# Tuning an antibody Fv against a bacterial DUF1499 protein

A phenylalanine in a loop near the N terminus of the target, a bacterial DUF1499 domain-containing protein, rests against three heavy-chain side chains of the starting antibody Fv. The site around it consists mostly of loops, with some strand residues, and mixes hydrophobic side chains with charges and exposed backbone.

Target sequence: MTLFAGTRPDNLGVYSGRLAPCPNSPNCVSSYSQDAQHGIASLSYDSEPKTAIRLTPRSAIANLKQIIESMPRTNIVKEEENYLYAEFTSKIMGYVDDVEFYVDEEANAIQVRSASRLGESDLGVNRERVETIREKLNELKTNT

Starting Fv: VH: QVQLQESGPGLVKPSQTLSLTCSFSGFSLSTSFTASGWIRQPSGKGLEWLAYILDDNTKAYNPSLKSRLTISKDTSKNQVSLKITSVTAADTAVYFCARIAEEDLGYWGQGTLVTVSS VL: DIQMTQSTSSLSASVGDRVTITCRASQRINDWLAWYQQKPGKAVKLLIYYEDDLASGVPSRFSGSGSGTDYTLTISSLQQEDFATYFCQQGYGETYTFGQGTKLEIK

This is the structural model for those sequences.
């Protein structure tokens, strides 16, 4: 735990089939949010792969876990069949961001939330992180 | 260029409150992912961290001194201040202000000597 | 509190020497270690952060290594301007704590 790690939030997890909403602070993005400040596109849960082999929630979570473990200063905190929670720690200050993924089969999408524990503006770090993961996830599908 | 300048009283009598101010240039205290604060060094001794204040006004204090410390910032003046109450000779030190940021690495001021003496 | 110990308070060395300075933490700090250079009357300068990353503008002759509780600052070929006091600092715990310092003096 670093000096600026903050406290792990109480509202992590899936409740009533959803991830928690973003707070008012600008250092959060969510695929459930509609506003420009907090909104971000969900990740693809493609049910029609090139090989006719469909992704399952378990395989989608496994792919995300592999990607996150390749990224620096990450800690997988919770892994379930359709849910993944990881902490990302910044290099210099040691700020901790909480990142959650939920495989939403009804929406045919991987819902995502990335939020900082402390600070005001994150200078787009939470959004950039999700976009990096999206890119790596697309690369993994292309190479399989 | 980030520059930090400490300002302090030089001499403080025992039991009084020591007040320090750090003025920043080349850097705004509202910049995200930053902490600004104070470290001290008694003569011939090591460095002791006192407190930091973050861009969102979150504060951290050295637990051994927490009851005597108050850190604050004035974003409009680009200043960070520290108060230490009930000073004794043990508080005689060079006081440094410092800043750490995720986008830009740590900077320290030149230090200002404060002597606690009757 | 995580205590940081620099067992050597003073070293003498010559220009061109390779010097190592060690720092030990009282518990594991997961590479959250920084090294600072202090010269009299000058602002303290960050050299190394996160165990082995060089701060901007710091010459490549400085390097960090170590893990767990044991960390080392190395200066591969001393220059005249490197004679100073060096401090380690941990940033893992709920406080920042510093080693006592190692003064590097010209022989």
């Amino acid at each position: 735990m670093t000096l600026f790690a903050g406290t792990r939030p109480d509202n992590l997890g899936v409740y009533s089939g959803r991830l928690a909403p973003c707070p008012n602070s600008p250092n959060c993005v969510s695929s459930y949010s509609q506003d420009a400040q907090h909104g971000i596109a969900s990740l693809s849960y493609d049910s029609e792969p090139k090989t006719a082999i469909r992704l399952t929630p378990r395989s989608a979570i496994a792919n995300l876990k592999q990607i996150i473990e390749s990224m620096p200063r990450t800690n997988i905190v919770k892994e379930e069949e359709n849910y993944l929670y990881a902490e990302f720690t910044s290099k210099i200050m040691g700020y901790v961001d909480d990142v959650e993924f939920y495989v939403d089969e009804e929406a045919n999408a991987i819902q995502v939330r990335s939020a900082s524990r402390l600070g005001e503006s994150d200078l787009g770090v939470n959004r950039e992180r999700v976009e990096t993961i999206r890119e790596k996830l697309n690369e993994l599908k292309t190479n399989t | 260029q980030v520059q930090l300048q400490e300002s302090g009283p030089g001499l403080v009598k025992p039991s009084q409150t020591l007040s320090l101010t750090c003025s920043f240039s080349g850097f705004s205290l509202s910049t995200s992912f930053t902490a600004s604060g104070w470290i001290r060094q008694p003569s011939g001794k090591g460095l002791e961290w006192l407190a930091y204040i973050l861009d969102d006004n979150t504060k951290a204090y050295n637990p051994s001194l927490k009851s005597r410390l108050t850190i604050s910032k004035d974003t409009s003046k680009n200043q960070v201040s520290l108060k230490i109450t009930s000073v004794t000779a043990a508080d005689t030190a060079v006081y440094f202000c410092a800043r750490i940021a995720e986008e830009d690495l740590g900077y320290w001021g030149q230090g200002t000597l404060v002597t606690v003496s009757s | 509190d995580i205590q940081m110990t620099q067992s050597t308070s003073s070293l003498s060395a010559s220009v061109g020497d390779r010097v190592t300075i060690t720092c030990r933490a009282s518990q594991r700090i997961n590479d959250w270690l920084a090294w600072y250079q202090q010269k009299p009357g000058k602002a303290v300068k960050l050299l190394i952060y996160y165990e082995d990353d060089l701060a901007s503008g710091v010459p490549s002759r400085f390097s960090g290594s170590g893990s767990g509780t044991d960390y080392t600052l190395t200066i591969s070929s001393l220059q005249q301007e490197d004679f100073a006091t060096y401090f380690c600092q941990q940033g893992y715990g709920e406080t920042y704590t510093f080693g006592q310092g190692t003064k590097l003096e010209i022989k």

Every structure and effect on binding here is a computed prediction, presumably a fair guess, but not a measurement. Each trial is compared with the parent sequence, meaning the best design up to that point. Residues are numbered sequentially along each chain, and CDRs are the antibody's binding loops.

## Trial 1

What does heavy-chain S32A do?

Result: The edit is predicted to be neutral, and the parent sequence stays. In CDR-H1, Ser32 hydrogen-bonds to the backbone of target Ser121. Alanine gives up that bond but still lies against target Ser121 and Leu123, while heavy-chain Ile100 loses touch with target Ile92. The hydroxyl appears dispensable, perhaps because water can satisfy the same backbone group.

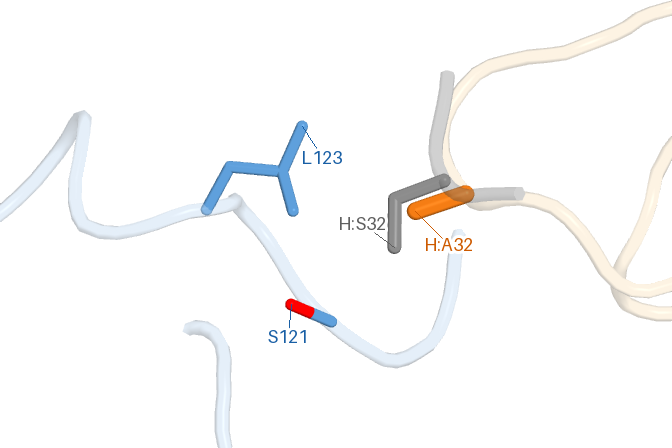
Heavy-chain S32A, with the old side chain gray, the new one orange, and target Ser121 and Leu123 blue. Here and below, any dashes link polar atoms that lie close in one sampled model; the text goes by what most predictions agree on, which may be fewer bonds.

## Trial 2

How does heavy-chain F33Y + light-chain E94D fare?

Result: It ranks about level with the parent sequence and is not kept. The CDR-H1 ring still meets target Tyr95 and Asp122 but leaves Leu123, while heavy-chain Leu54 and Asp56 pick up target Leu118 and Glu120. In CDR-L3, Glu94 grazes target Met1 and Leu3, and aspartate grazes only Leu3. Both edits preserve the general chemistry of their positions.

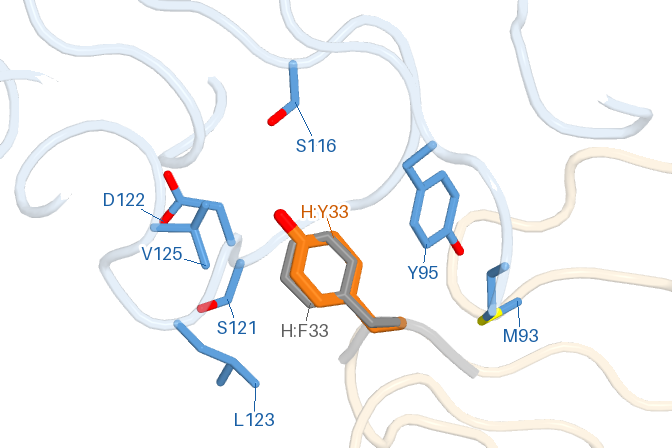
Heavy-chain F33Y near target Tyr95, Asp122 and Leu123.

## Trial 3

Does heavy-chain T34S make a difference?

Result: The calculation has no real preference, so threonine stays. Either residue at this CDR-H1 position only brushes target Met93 and Tyr95, suggesting that threonine's extra methyl group adds little to the interface.

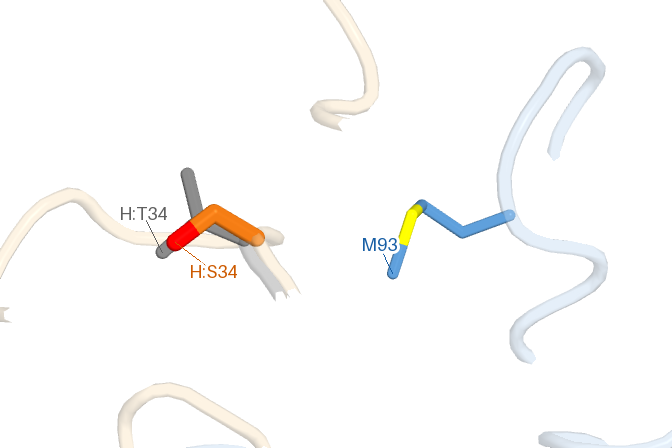
Heavy-chain T34S beside target Met93.

## Trial 4

What follows from heavy-chain E102A + light-chain G93A?

Result: The pair ranks far worse and is dropped. In CDR-H3, Glu102 hydrogen-bonds to target Ser90 and to the backbone of Lys91, Ile92 and Met93. A carboxylate suits such a loop because it can accept several hydrogen bonds, which a methyl group cannot. Gly93 in CDR-L3 only skims the target's first three residues.

The variant cannot be placed reliably on the target, so its contacts are unknown. Losing the glutamate is a plausible cause, but replacing glycine could also strain CDR-L3.

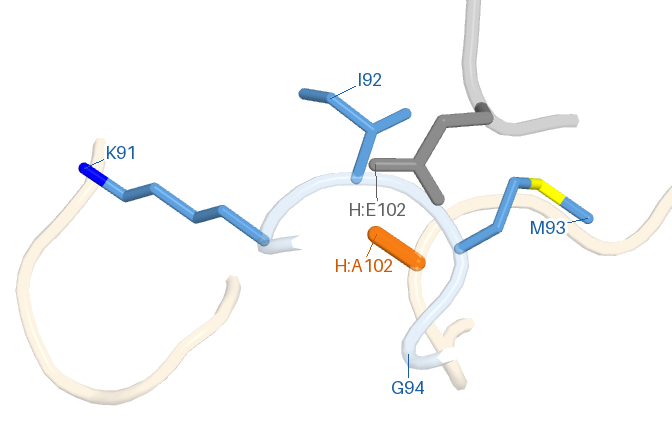
Heavy-chain E102A near target Lys91, Ile92 and Met93, with the old binder laid onto the new pose.

## Trial 5

What is the effect of heavy-chain L105F?

Result: It is predicted to be strongly deleterious, and leucine stays. Leu105 in CDR-H3 has no consistent contact with the target, and the variant yields no trustworthy model of the complex, so contacts do not explain the result. The larger ring might disturb the loop that presents heavy-chain Glu102.

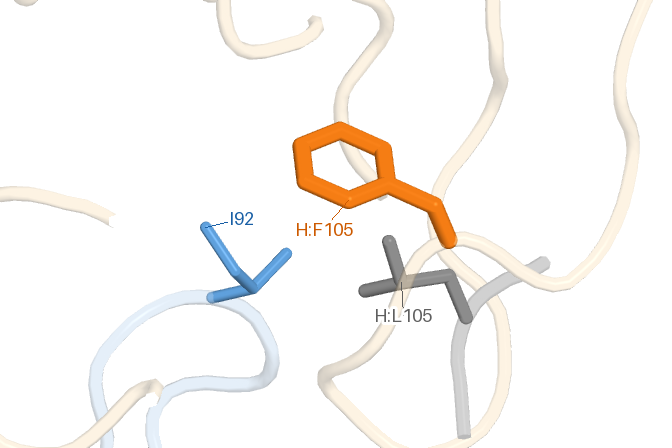
Heavy-chain L105F with target Ile92.

## Trial 6

Where does heavy-chain A60L + E103F rank?

Result: It ranks better and becomes the parent sequence. In CDR-H2, Ala60 hardly reaches target Leu3, whereas leucine nestles against both Leu3 and Phe4. In CDR-H3, Phe103 keeps the glutamate's contact with target Leu123 and adds Val125. Elsewhere, heavy-chain Leu54 gains target Leu118, heavy-chain Asp55 and Asp56 engage target Glu120, and heavy-chain Ile100 loses target Ile92.

Both edits put more nonpolar surface against hydrophobic target residues. That probably explains the gain, though their shares cannot be separated.

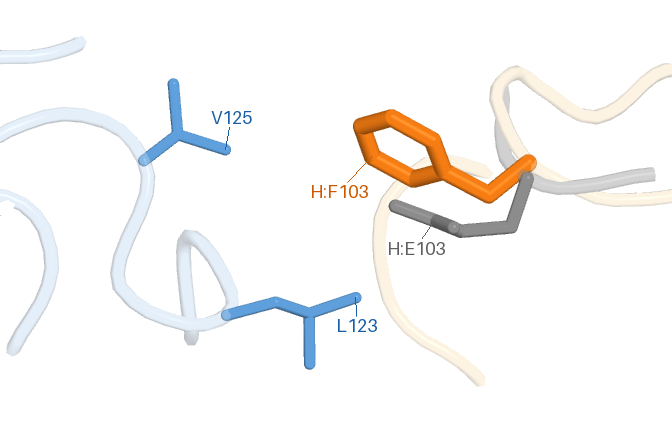
Heavy-chain E103F with target Leu123 and Val125.

## Trial 7

What happens with heavy-chain S32A + light-chain E94G?

Result: The calculation favors the pair, and both edits are carried forward. Heavy-chain Ala32 again loses the hydrogen bond to target Ser121 while keeping its packing. In CDR-L3, Glu94 merely grazes target Leu3, but Gly94 forms a backbone-to-backbone hydrogen bond with target Met1. A similar bond between light-chain Gly93 and target Leu3 disappears.

Since S32A alone is neutral on the earlier parent sequence, E94G is the likelier contributor. Glycine may let the loop settle differently against the target's N terminus.

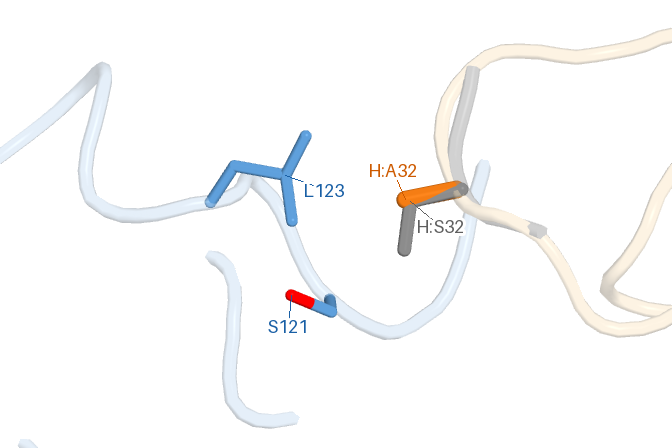
Heavy-chain S32A next to target Ser121 and Leu123.

## Trial 8

How does heavy-chain F33G + I100A compare?

Result: This variant is inferior by the score and is set aside. Phe33 in CDR-H1 covers target Tyr95, Asp122, Leu123 and Val125, whereas glycine offers only a backbone hydrogen bond to Tyr95. Shortening Ile100 in CDR-H3 keeps target Met93 but loses Phe4. Heavy-chain Leu54 also leaves target Tyr95.

New contacts, from heavy-chain Leu105 to target Ile92 and from light-chain Tyr50 to target Lys91, apparently fail to offset the lost packing. Either edit could be responsible.

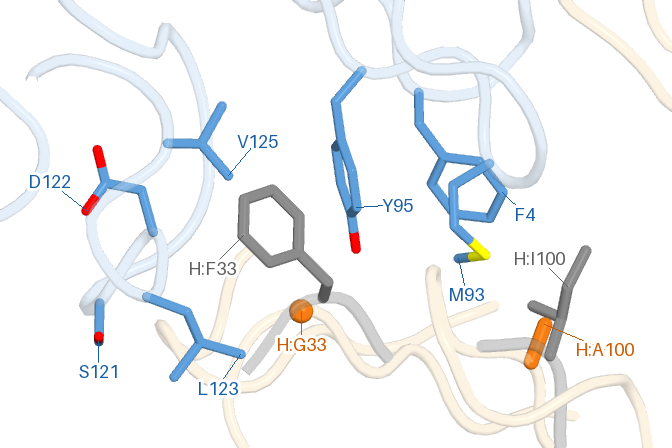
Heavy-chain F33G + I100A among target Phe4, Met93, Tyr95 and Leu123.

## Trial 9

What comes of heavy-chain L60H + light-chain Y49Q?

Result: The combination is heavily disfavored by the calculation, so neither edit is kept. In the parent sequence, Leu60 in CDR-H2 touches target Leu3 and Phe4, and Tyr49 in the light-chain framework lies against target Lys91 and Ile92. The more polar replacements may suit these largely nonpolar contacts poorly, but the variant's pose is too uncertain to show what changes.

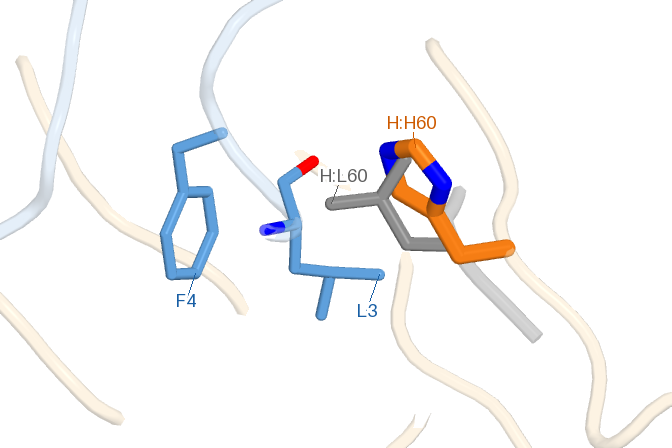
Heavy-chain L60H with target Leu3 and Phe4.

## Trial 10

What does light-chain G93S + Y96R do?

Result: It is expected to hurt, and the parent sequence stands. Both positions are in CDR-L3. Ser93 remains marginal, brushing target Leu3 as well as Met1, and Arg96 contacts target Leu3 as the tyrosine does. Light-chain Gly94 loses its backbone bond to target Met1, while light-chain Tyr92 gains one to target Thr2. A charge beside a leucine, or a less flexible loop, could account for the decline.

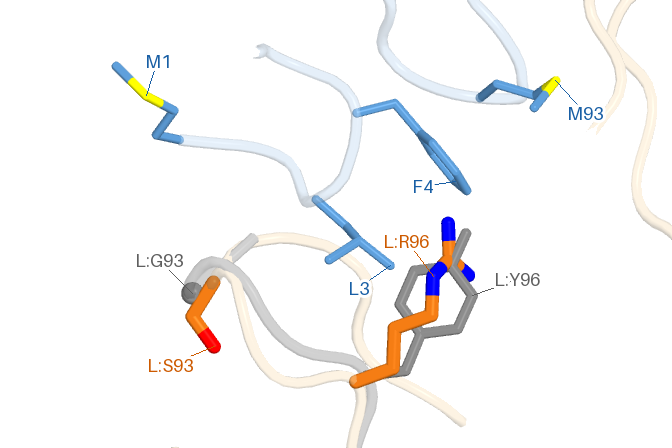
Light-chain G93S + Y96R near target Met1, Leu3 and Phe4.

## Trial 11

How does light-chain Y92L fare?

Result: The ranking hardly moves, and tyrosine is retained. At this CDR-L3 position, leucine still rests on target Met1, although the backbone hydrogen bond to that residue is gone. Neither the ring nor this particular bond seems essential.

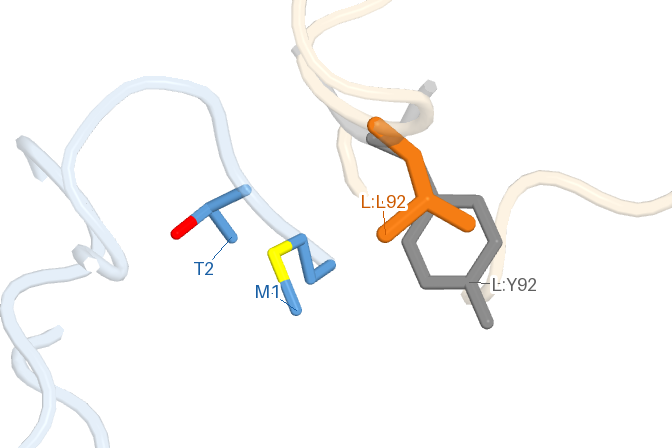
Light-chain Y92L beside target Met1 and Thr2.

## Trial 12

What is predicted for heavy-chain T58Y + light-chain G93S?

Result: The pair is far inferior by the score and is discarded. In CDR-H2, Tyr58 packs against target Leu118, which threonine scarcely reaches. Light-chain Ser93, like the glycine, only skims target Met1. These contacts do not account for so large a drop. G93S also appears in trial 10, which makes it a suspect, but it is never tested alone.

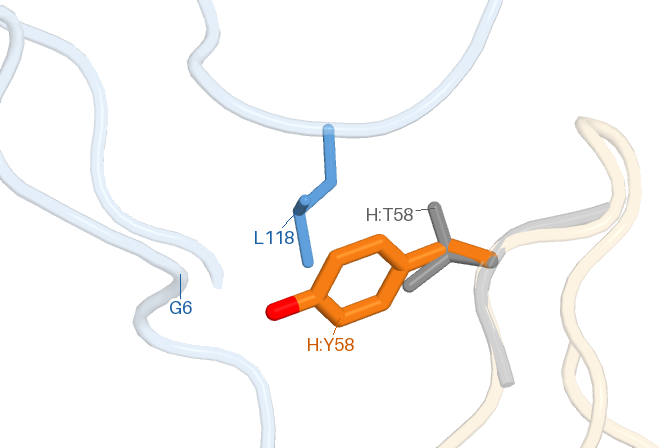
Heavy-chain T58Y with target Gly6 and Leu118.

## Trial 13

Where does heavy-chain D56Y + I100V rank?

Result: It ranks worse, leaving the parent sequence unchanged. In CDR-H2, Tyr56 stays against target Gly119 and Glu120 but lacks aspartate's hydrogen bond to the Gly119 backbone. In CDR-H3, Val100 retains target Phe4 and Met93. Light-chain Asp53 stops packing against target Lys91. The cost may lie in the missing hydrogen bond, in valine's smaller volume, or in both.

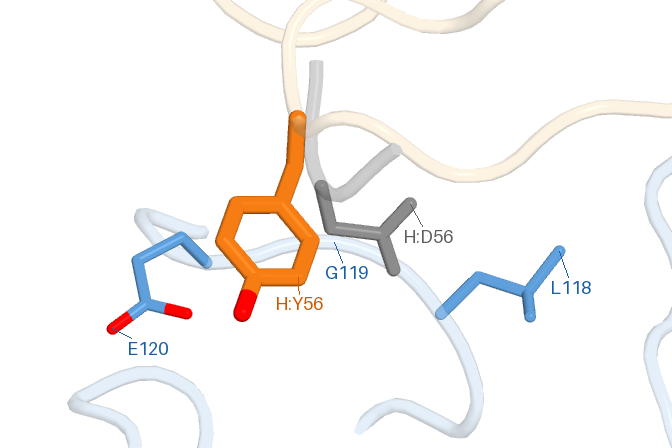
Heavy-chain D56Y along target Leu118, Gly119 and Glu120.

## Trial 14

What follows from heavy-chain I100A + light-chain G94E?

Result: Together the edits are predicted to be deleterious, and they are not adopted. Ala100 in CDR-H3 loses target Phe4 and only just reaches Met93. Glu94 in CDR-L3 trades the backbone bond with target Met1 for a glancing contact with Leu3. Heavy-chain Phe33 also slips off target Val125. This fits the readings of trials 7 and 8 without isolating either position.

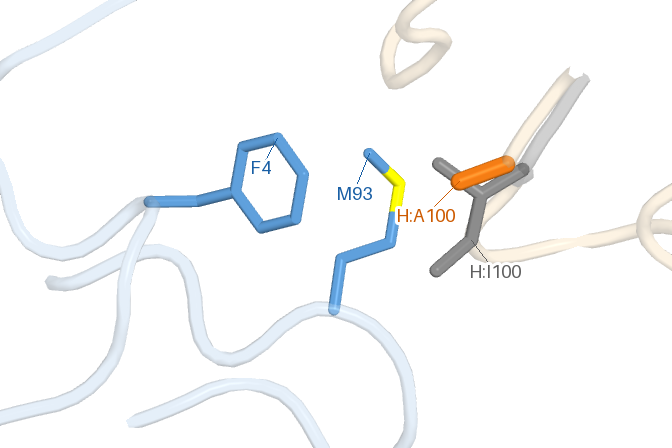
Heavy-chain I100A with target Phe4 and Met93.

## Trial 15

What is the effect of heavy-chain F33R?

Result: The edit is expected to help and joins the parent sequence. Arginine in CDR-H1 keeps the contact with target Tyr95 and gives up Asp122, Leu123 and Val125. In return, it forms a salt bridge with target Asp97 and a hydrogen bond with Ser116. Heavy-chain Phe103 picks up target Val125 again, while packing is lost between heavy-chain Leu54 and target Tyr95, and between light-chain Asp53 and target Lys91.

This single edit earns the credit. Arginine probably suits the spot because it can lie along an aromatic ring while its charged tip reaches polar partners.

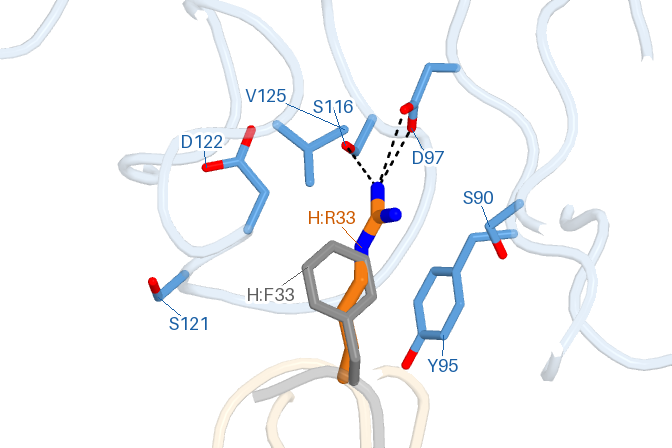
Heavy-chain F33R among target Tyr95, Asp97 and Ser116.

## Trial 16

How does heavy-chain R33K + light-chain Y96A compare?

Result: The calculation disfavors it, so the parent sequence stays. Lys33 in CDR-H1 touches target Tyr95 and Asp122 but makes neither of arginine's links to Asp97 and Ser116. Ala96 in CDR-L3 nearly loses target Leu3, although light-chain Gly91 gains a backbone bond to it. Heavy-chain Phe103 loses target Val125.

Lysine may lack the reach and hydrogen-bonding geometry of arginine, but the missing tyrosine ring could matter as much.

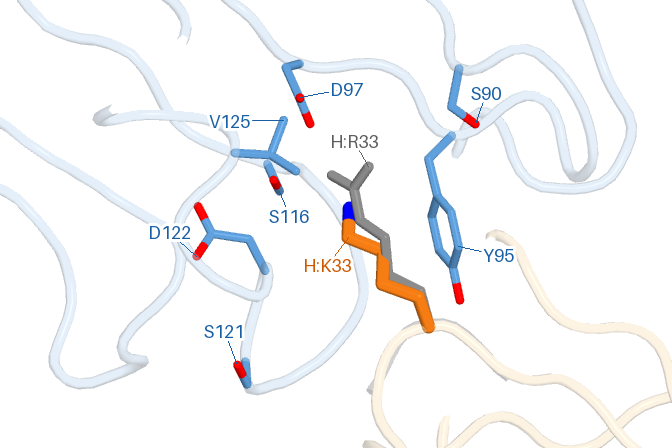
Heavy-chain R33K near target Tyr95, Asp97, Ser116 and Asp122.

## Trial 17

What happens with heavy-chain F103Y?

Result: The prediction is neutral, and phenylalanine remains. Both rings cover target Leu123 and Val125 from CDR-H3, so the added hydroxyl seems tolerated without contributing much.

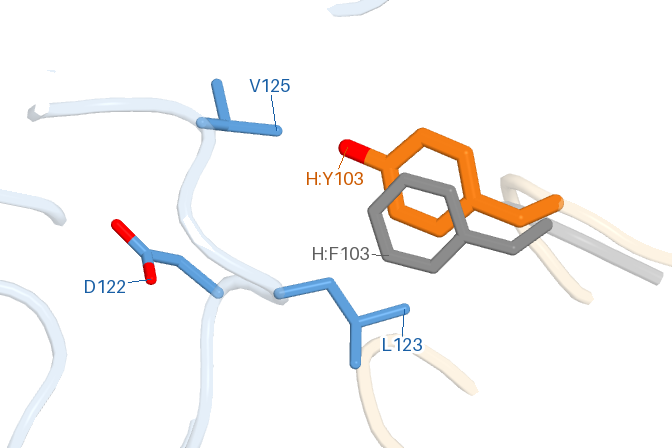
Heavy-chain F103Y with target Leu123 and Val125.

## The final design

The best design overall comes from trial 15 and carries heavy-chain S32A + F33R + A60L + E103F and light-chain E94G. It ranks far better than the start, and its interface is predicted with confidence.

Final Fv: VH: QVQLQESGPGLVKPSQTLSLTCSFSGFSLSTARTASGWIRQPSGKGLEWLAYILDDNTKLYNPSLKSRLTISKDTSKNQVSLKITSVTAADTAVYFCARIAEFDLGYWGQGTLVTVSS VL: DIQMTQSTSSLSASVGDRVTITCRASQRINDWLAWYQQKPGKAVKLLIYYEDDLASGVPSRFSGSGSGTDYTLTISSLQQEDFATYFCQQGYGGTYTFGQGTKLEIK

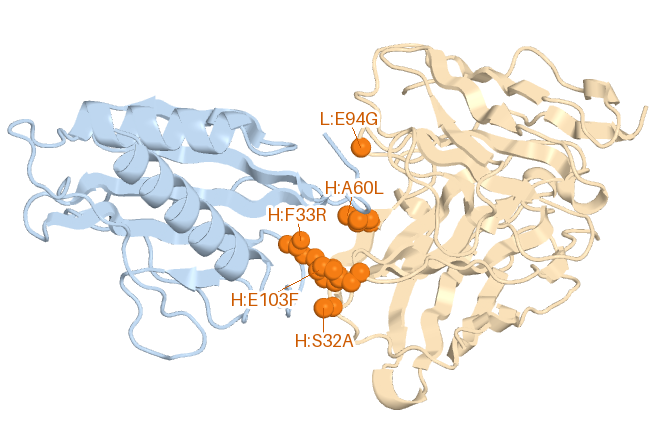
The whole final complex, with the target pale blue, the binder pale orange, and side chains that differ from the start as orange spheres.

## What this target wants from a binder

The predictions favor hydrophobic cover for two patches. Target Leu3 and Phe4 are met by heavy-chain Leu60 and Ile100 and light-chain Tyr96, supported by heavy-chain Ala35, Trp49, Tyr52 and Leu54. Target Leu123 and Val125 take an aromatic ring, phenylalanine or tyrosine, at heavy-chain position 103.

They also favor well-placed polar groups: heavy-chain Arg33 for target Asp97 and Ser116, heavy-chain Glu102 for the target stretch from Ser90 to Met93, and heavy-chain Asp56 for the backbone of target Gly119. Near the target's N terminus, the favored designs have glycines at light-chain positions 93 and 94. Of these preferences, only the gain from arginine is isolated by a single edit. The rest are inferred from paired edits and modelled contacts.

The calculations tolerate modest changes at heavy-chain positions 32 and 34 and light-chain position 92. They disfavor variants that shrink the main hydrophobic contacts or make them polar, remove the acids that hold target backbone, or put phenylalanine at heavy-chain position 105, even though the leucine there has no steady contact with the target.